Side-chain swaps in a nanobody designed against cysteine dioxygenase type I

The target was cysteine dioxygenase type I from Actinomycetota: MTDIERPTHRDLTREELRELAQRIAADPAQWSAHVAHDPTQRTYAELLRDEHVDVWLICWSEDHDTGFHDHDLSCGAVAVVDGAVREERLVLGGEPTARVAGAGASFDFGAADIHRVLHHGDVPAVTIHAYSPPLVRMGSYLVEDDGTLQRHSVSYEEELRPLETAAG

The starting nanobody (both chains numbered sequentially) was: QVQLQESGGGLVQAGGSLRLSCAASGSISSIYLMGWYRQAPGKLRELVAAIFRSGSASYADSVKGRFTISRDNAKNTVYLQMNSLKAEDTAVYYCNAKESIGGKATDYWGQGTQVTVSS

Computed backbone of the complex, before any changes:
């Protein structure tokens, strides 16, 4: 495990998470050994975990898609290493917003934000995701035709069923 | 199987430049990340630079601004342009390629090429 400068005695803010994700994304020693693509599903590798922070590498291709979700009690940030992802964010009382984030881009979100991240383009993508506190549960959402939301609480283990054993 | 052939190493004065090449051959269609590592005597092997098939490049802090990694996808060759060389850049440089098939990652390594920077 490579030492990465960060606060270690408290949870991180969204801004600190974004800076952390960007710093890890800029340092190939942190992630290059963990990149693995599977066309049938996203792959995940945990890069860092301590009492206050959880950092994952996620590899995307094809039509890989998180669906709409929140992060329960955790804030988060994403930094894009390669390729691109599309983030769609639900907005109370308005149309969902969307953006495409390519290599070098980043974004952050609060615990209550409901968003969806999906692979964008025809080049595989690699992203760094940082959360604080570490993920325990997430909310998975179904958006009905009339815009009604139905939230289902899931454990992050069920959602992130690790491909680390398959990658080795 | 993937074979990696490095070339371009040698002796160079401090402040000079050198260009390494790594040609990949064999079953290369699933390679999406290539890079350069280096290992000096008595030290651990360290990542220097990595480049995706897309052309996205990343660098170790110790070489940012001095080294440039690039690739020629038609030739399946990756280059490391090393400028403003310093004595601490002296090492054996290894080419690496990462293949992913069905979520299984496999690393391939070259034999290494010596870079020696004299003052």
């Amino acid at each position: 495990m490579t030492d990465i400068e960060r606060p270690t005695h408290r949870d991180l803010t969204r801004e600190e998470l974004r800076e952390l994700a960007q710093r890890i994304a800029a340092d190939p020693a942190q992630w290059s050994a963990h990149v693995a693509h599977d066309p049938t599903q996203r792959t995940y590798a945990e890069l860092l975990r301590d009492e206050h922070v959880d950092v994952w590498l996620i590899c995307w291709s094809e039509d890989h898609d998180t669906g709409f979700h929140d992060h329960d009690l955790s804030c988060g940030a994403v930094a894009v290493v390669d390729g691109a992802v599309r983030e769609e964010r639900l907005v109370l009382g308005g149309e969902p917003t969307a953006r495409v984030a390519g290599a070098g881009a980043s974004f952050d979100f609060g615990a209550a934000d409901i968003h969806r991240v999906l692979h964008h383009g025809d080049v595989p993508a690699v992203t760094i995701h940082a959360y604080s506190p570490p993920l325990v549960r997430m909310g998975s959402y179904l958006v009905e035709d009339d815009g009604t939301l139905q939230r289902h609480s899931v454990s992050y283990e069920e959602e992130l069923r690790p491909l680390e054993t398959a990658a080795g | 199987q993937v074979q990696l052939q490095e070339s371009g190493g040698g002796l160079v004065q401090a402040g000079g430049s050198l260009r390494l090449s790594c040609a990949a051959s064999g079953s290369i269609s699933s390679i999406y990340l290539m890079g350069w590592y280096r290992q000096a005597p008595g030290k651990l092997r360290e990542l220097v630079a990595a480049i995706f098939r897309s052309g996205s490049a990343s660098y170790a802090d110790s070489v940012k601004g001095r080294f440039t990694i690039s690739r020629d996808n038609a030739k399946n060759t990756v280059y490391l342009q090393m400028n403003s060389l310093k004595a601490e850049d002296t090492a054996v440089y290894y080419c690496n390629a990462k293949e992913s098939i069905g979520g299984k990652a496999t690393d391939y390594w070259g034999q290494g090429t010596q870079v020696t920077v004299s003052s």

All structures, and every gain, loss or lack of change described here, were computed rather than measured.

The first variant, S54->W/S56->E in CDR2, seemed to hurt predicted binding severely. Both serines had hydrogen-bonded to target D82, and without them the nanobody could not be placed reliably on the target. A bulky indole and a second carboxylate plausibly make poor neighbours for that aspartate, although their effects could not be separated. The starting design remained the incumbent.

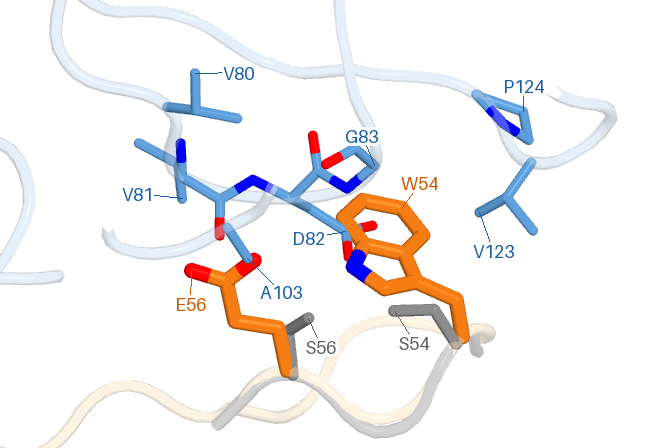
S54->W/S56->E laid onto the earlier pose near target V81, D82 and G83, with old side chains gray, new ones orange and target residues blue. In every panel, a dashed line is a polar contact in that particular model; only those that persist from model to model count as bonds in the text.

With S56->N alone, the predicted affinity rose. The serine had rested against target D82 and hydrogen-bonded to it. Asparagine kept a hydrogen bond to D82 and added one to the backbone of target V81, suggesting that its longer, neutral amide could bridge neighbouring sites on this strand. The variant became the incumbent.

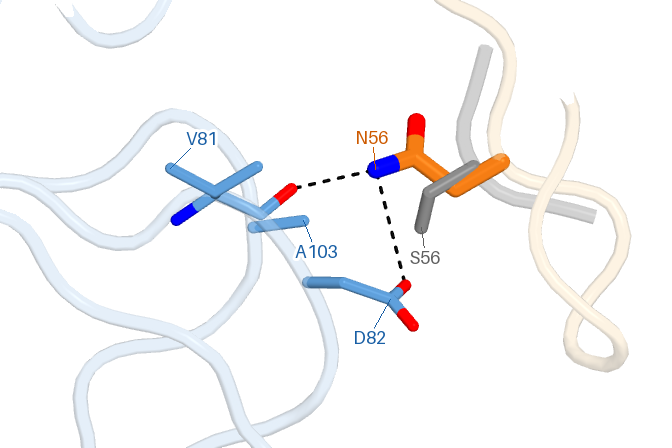
S56->N beside target V81, D82 and A103.

The pair S58->N/I101->R was probably a tighter binder than the incumbent. In CDR2, N58 lay against target P28 and W31, as the serine had. In CDR3, R101 grazed target H37, whereas the isoleucine had made no lasting contact, and binder K98 regained a contact with target S32. These modest differences did not show which swap mattered, and both were carried forward.

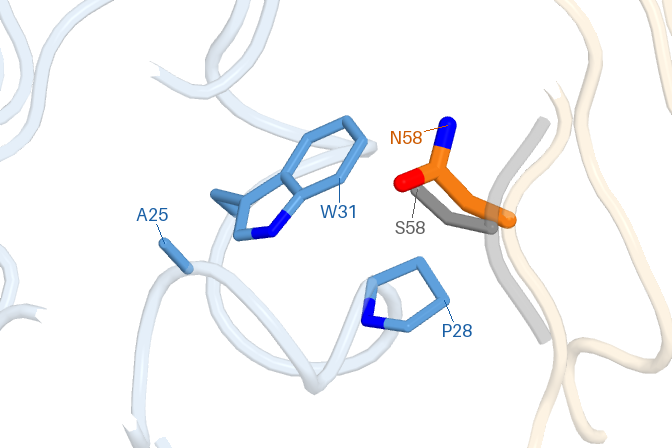
S58->N beside target A25, P28 and W31.

G103->S in CDR3 was likely detrimental to binding, relative to the incumbent. The glycine had formed a main-chain hydrogen bond with the backbone of target H37; serine lost it and only brushed target D38. Binder A105 gained a contact with target A36, but binder L33 and K98 lost theirs with target S32, and binder S100 with A36. Even a small side chain apparently disturbed the seating of the loop, and glycine was retained.

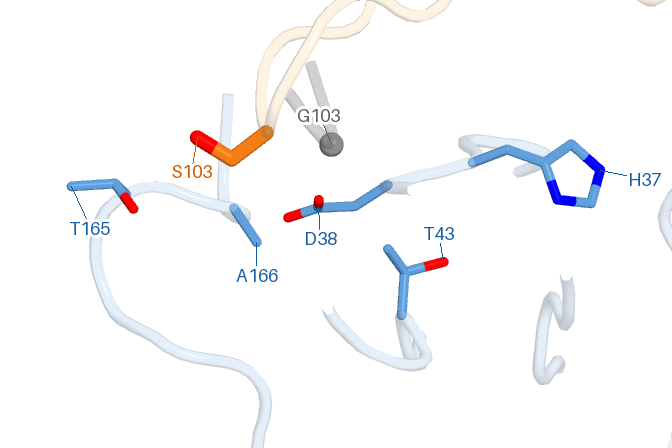
G103->S near target H37, D38 and T43.

At the same position, G103->V seemed to hurt predicted binding greatly. In place of the backbone pairing with target H37, there was no dependable model of the complex. Together with the serine result, this suggested that the loop needed the small size or conformational freedom of glycine, with branched valine especially hard to accommodate. The swap was dropped.

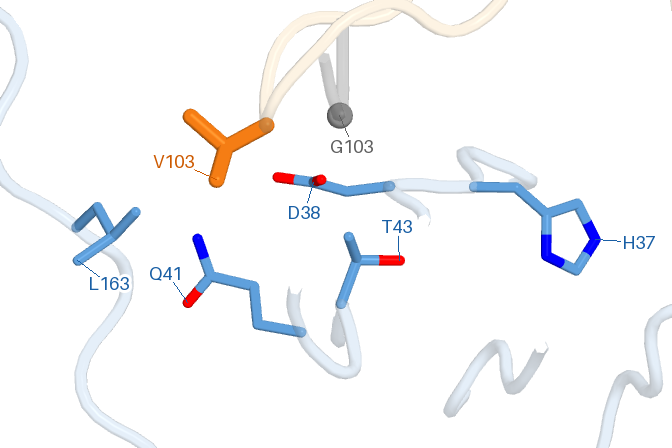
G103->V near target H37, D38, Q41 and T43.

With Y32->F/K104->Y, the predicted affinity fell. In CDR1, phenylalanine preserved the ring contacts with target V35 and H37 but lacked the hydroxyl that had bonded to the V35 backbone. In CDR3, Y104 made only glancing contact with target A36, where lysine had made nothing steady. Binder L33 and K98 also lost contact with target S32, and binder S100 with A36. The missing hydrogen bond may have contributed, but neither swap was tested alone, and neither was kept.

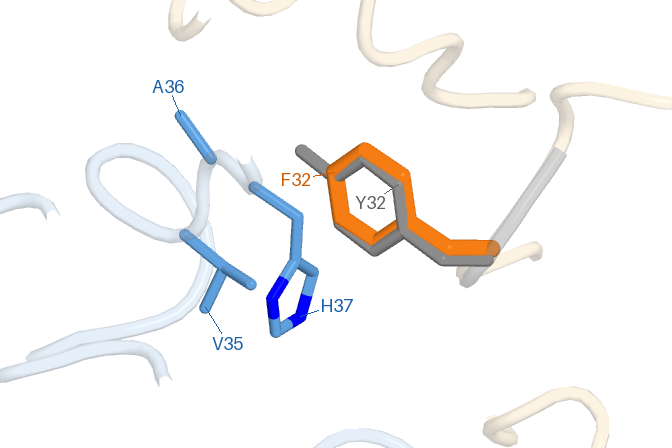
Y32->F beside target V35, A36 and H37.

L33->F in CDR1 probably gave a looser binder than the incumbent. Leucine had rested on target S32, and phenylalanine reached target W31 as well. However, binder K98 lost its contact with S32 and binder S100 with target A36. The larger ring may have gained its extra contact at the cost of displacing CDR3, and leucine stayed.

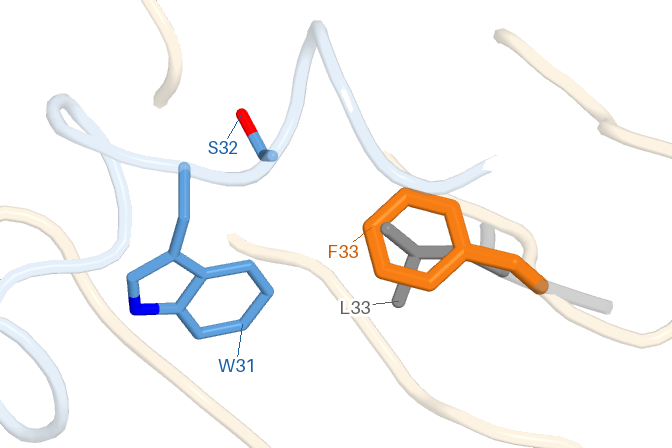
L33->F beside target W31 and S32.

N56->G/N58->A was likely highly detrimental to binding. It removed both the amide that bonded to target V81 and D82 and the amide that lay against target P28 and W31, and no credible bound arrangement emerged. Shortening both side chains presumably left CDR2 with too little hold on the target. The incumbent was unchanged.

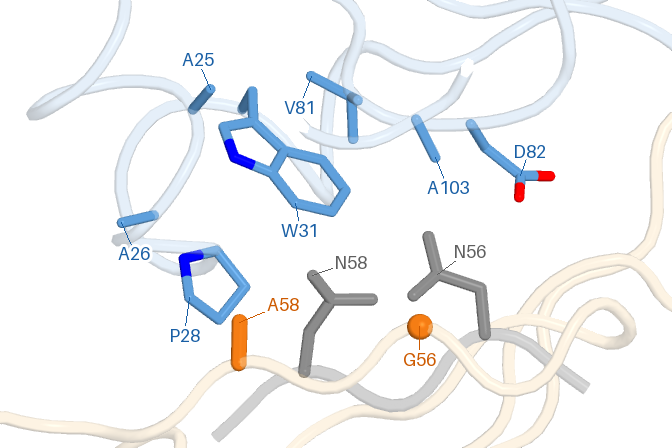
N56->G/N58->A near target P28, W31, V81 and D82.

K98->R in CDR3 seemed to help predicted binding greatly. Lysine had simply leaned on target S32. Arginine hydrogen-bonded to the backbone of target S32, A33 and V35 and packed against the latter two, where a helix gives way to a loop. Helix ends expose carbonyl oxygens, and a broad guanidinium group can donate to several at once, which probably explains its advantage over an equally charged lysine. Binder L33 also gained contact with target V35, while binder S100 ceased to pack against target H37. This variant became the incumbent.

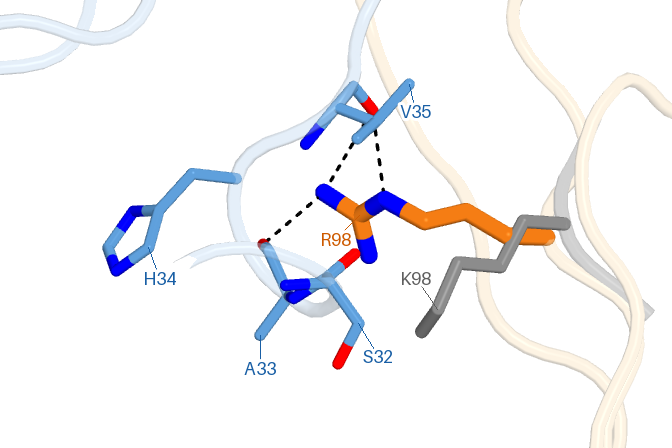
K98->R beside target S32, A33, H34 and V35.

With G102->Q in CDR3, the predicted affinity stayed about where it was. Glycine had skimmed target H37 and D38, and glutamine added only a similarly faint contact with target P39. Unlike its neighbour at 103, this position apparently had room for a side chain, though glutamine found little to engage. The swap was not adopted.

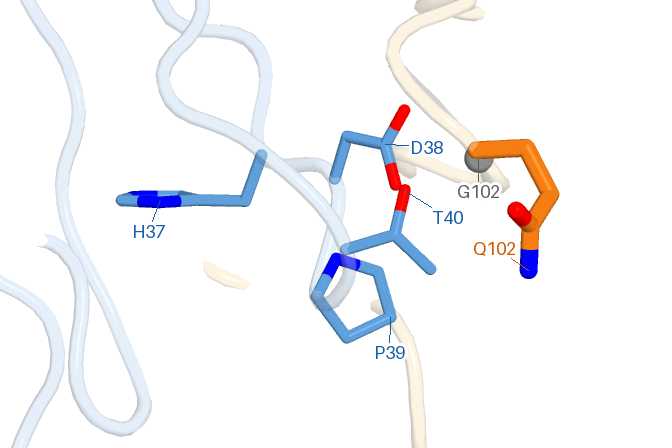
G102->Q near target H37, D38, P39 and T40.

Y32->F/R98->K was probably a far looser binder than the incumbent. Lysine again touched only target S32, forfeiting the backbone hydrogen bonds of arginine, and binder L33 lost its contact with target V35. At binder position 32, tyrosine had by then been lying against target H37 and P124, whereas phenylalanine lay against V35 and H37. Given the earlier effect of K98->R alone, the reversion could account for much of the loss. Both swaps were discarded.

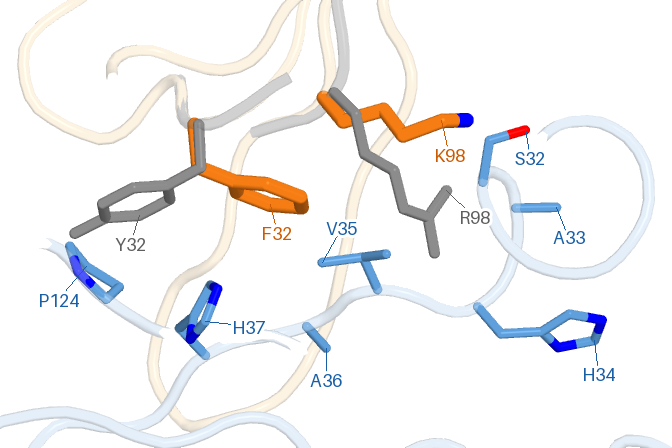
Y32->F/R98->K near target S32, A33, V35, H37 and P124.

S100->K in CDR3 was likely very detrimental to binding. Serine had sat against target A36 and hydrogen-bonded to the backbone of target H37, but the lysine variant yielded no trustworthy pose. A long, charged side chain probably could not fit where a short hydroxyl had approached the target main chain. Serine was retained.

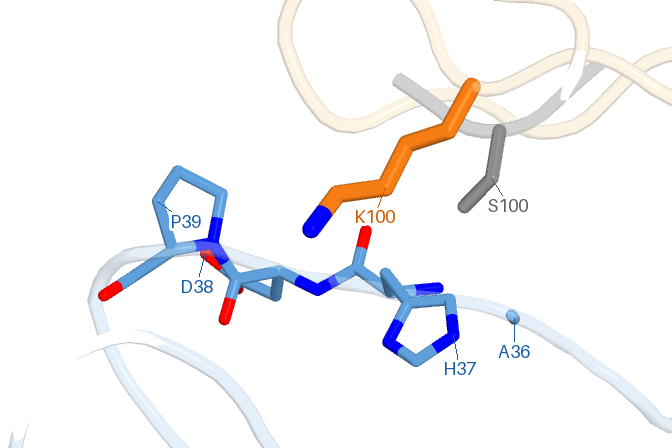
S100->K laid onto the earlier pose near target A36, H37, D38 and P39.

R101->E seemed to do essentially nothing to predicted binding. Arginine had only grazed target H37, and glutamate had no persistent partner. Binder Y32 gained a contact with target V35 and hydrogen bonds to target D82 and the P124 backbone, without evident benefit. Tolerance of a charge reversal suggested that position 101 contributed little directly, and the incumbent kept its arginine.

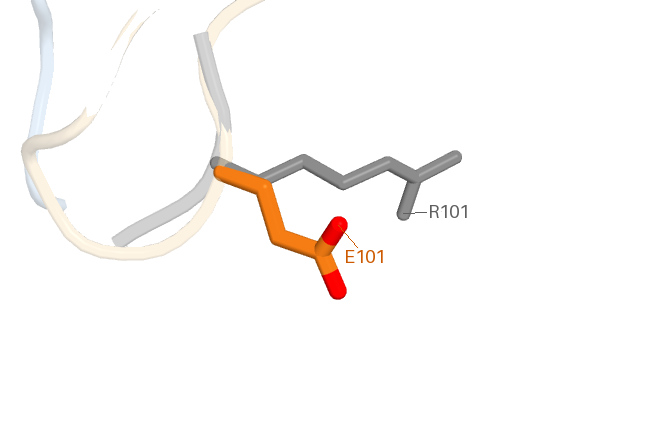
R101->E, with no target residue close enough to be drawn.

With R98->G/G102->L, the predicted affinity fell sharply. Glycine could not supply the side-chain bonds that arginine had made to target S32, A33 and V35, while leucine replaced a residue in only faint contact with target H37 and D38. The complex could no longer be modelled with confidence. Loss of arginine was the likelier cause, since position 102 had tolerated glutamine, but leucine was not tested alone. Neither swap was kept.

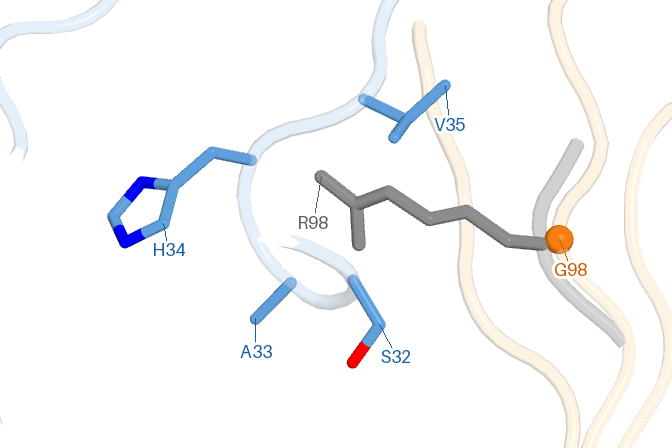
R98->G laid onto the earlier pose near target S32, A33, H34 and V35.

L33->E probably gave a much looser binder than the incumbent. Leucine had packed against target S32 and V35, and no reliable bound structure was obtained with glutamate. Burying a carboxylate beside valine and the carbonyls of a helix end would be expected to be costly. With the phenylalanine result, this pointed to a need for a nonpolar side chain of moderate size, and leucine was retained.

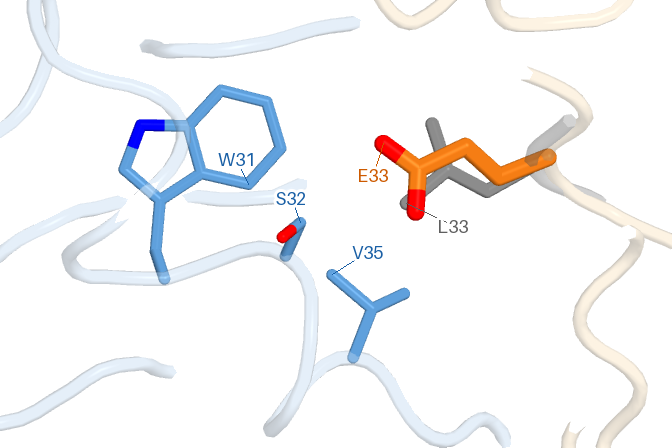
L33->E laid onto the earlier pose near target W31, S32 and V35.

The best design overall carried S56->N/S58->N/K98->R/I101->R. It was predicted to bind far better than the starting nanobody, with a confidently modelled interface, and its sequence was: QVQLQESGGGLVQAGGSLRLSCAASGSISSIYLMGWYRQAPGKLRELVAAIFRSGNANYADSVKGRFTISRDNAKNTVYLQMNSLKAEDTAVYYCNARESRGGKATDYWGQGTQVTVSS

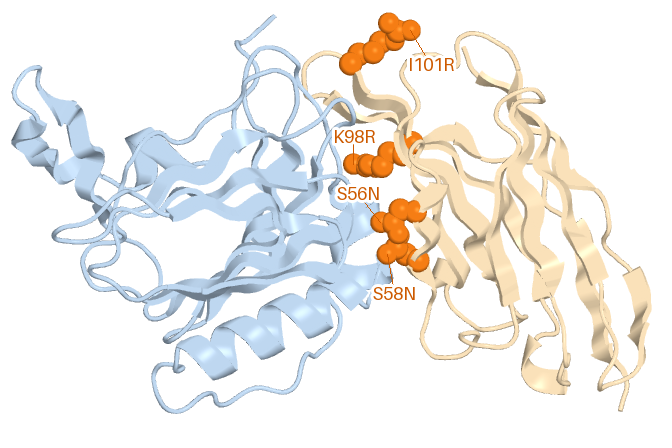
The final complex, with the target pale blue, the binder pale orange and side chains that differ from the start shown as orange spheres.

The predictions favored a binder that satisfied the target's exposed backbone from S32 to H37. Arginine at binder position 98 gave the largest gain, bonding to the helix end as lysine did not. Binder S100 and G103 engaged the main chain of target H37, and larger replacements fared worse at both. In CDR1, a medium-sized nonpolar L33 suited target S32 and V35, while Y32 laid its ring against target H37 and P124, although the value of its hydroxyl remained unresolved.

On the target strand bearing V81 and D82, the predictions favored compact, neutral hydrogen-bond donors, namely binder S54 and N56. Binder N58 covered target P28 and W31, and binder F52, which was never varied, packed against target W31, V81, D82 and V126. Likewise untested were framework residues Y37, L47 and K64, which met target S32, P28 and A29, and the A26 backbone, respectively. Binder positions 101 and 102 appeared permissive. The changes to avoid, on these predictions, were replacing R98, enlarging S100 or G103, putting an aromatic or acidic residue at 33, combining bulk and negative charge opposite target D82, and shortening 56 and 58 together.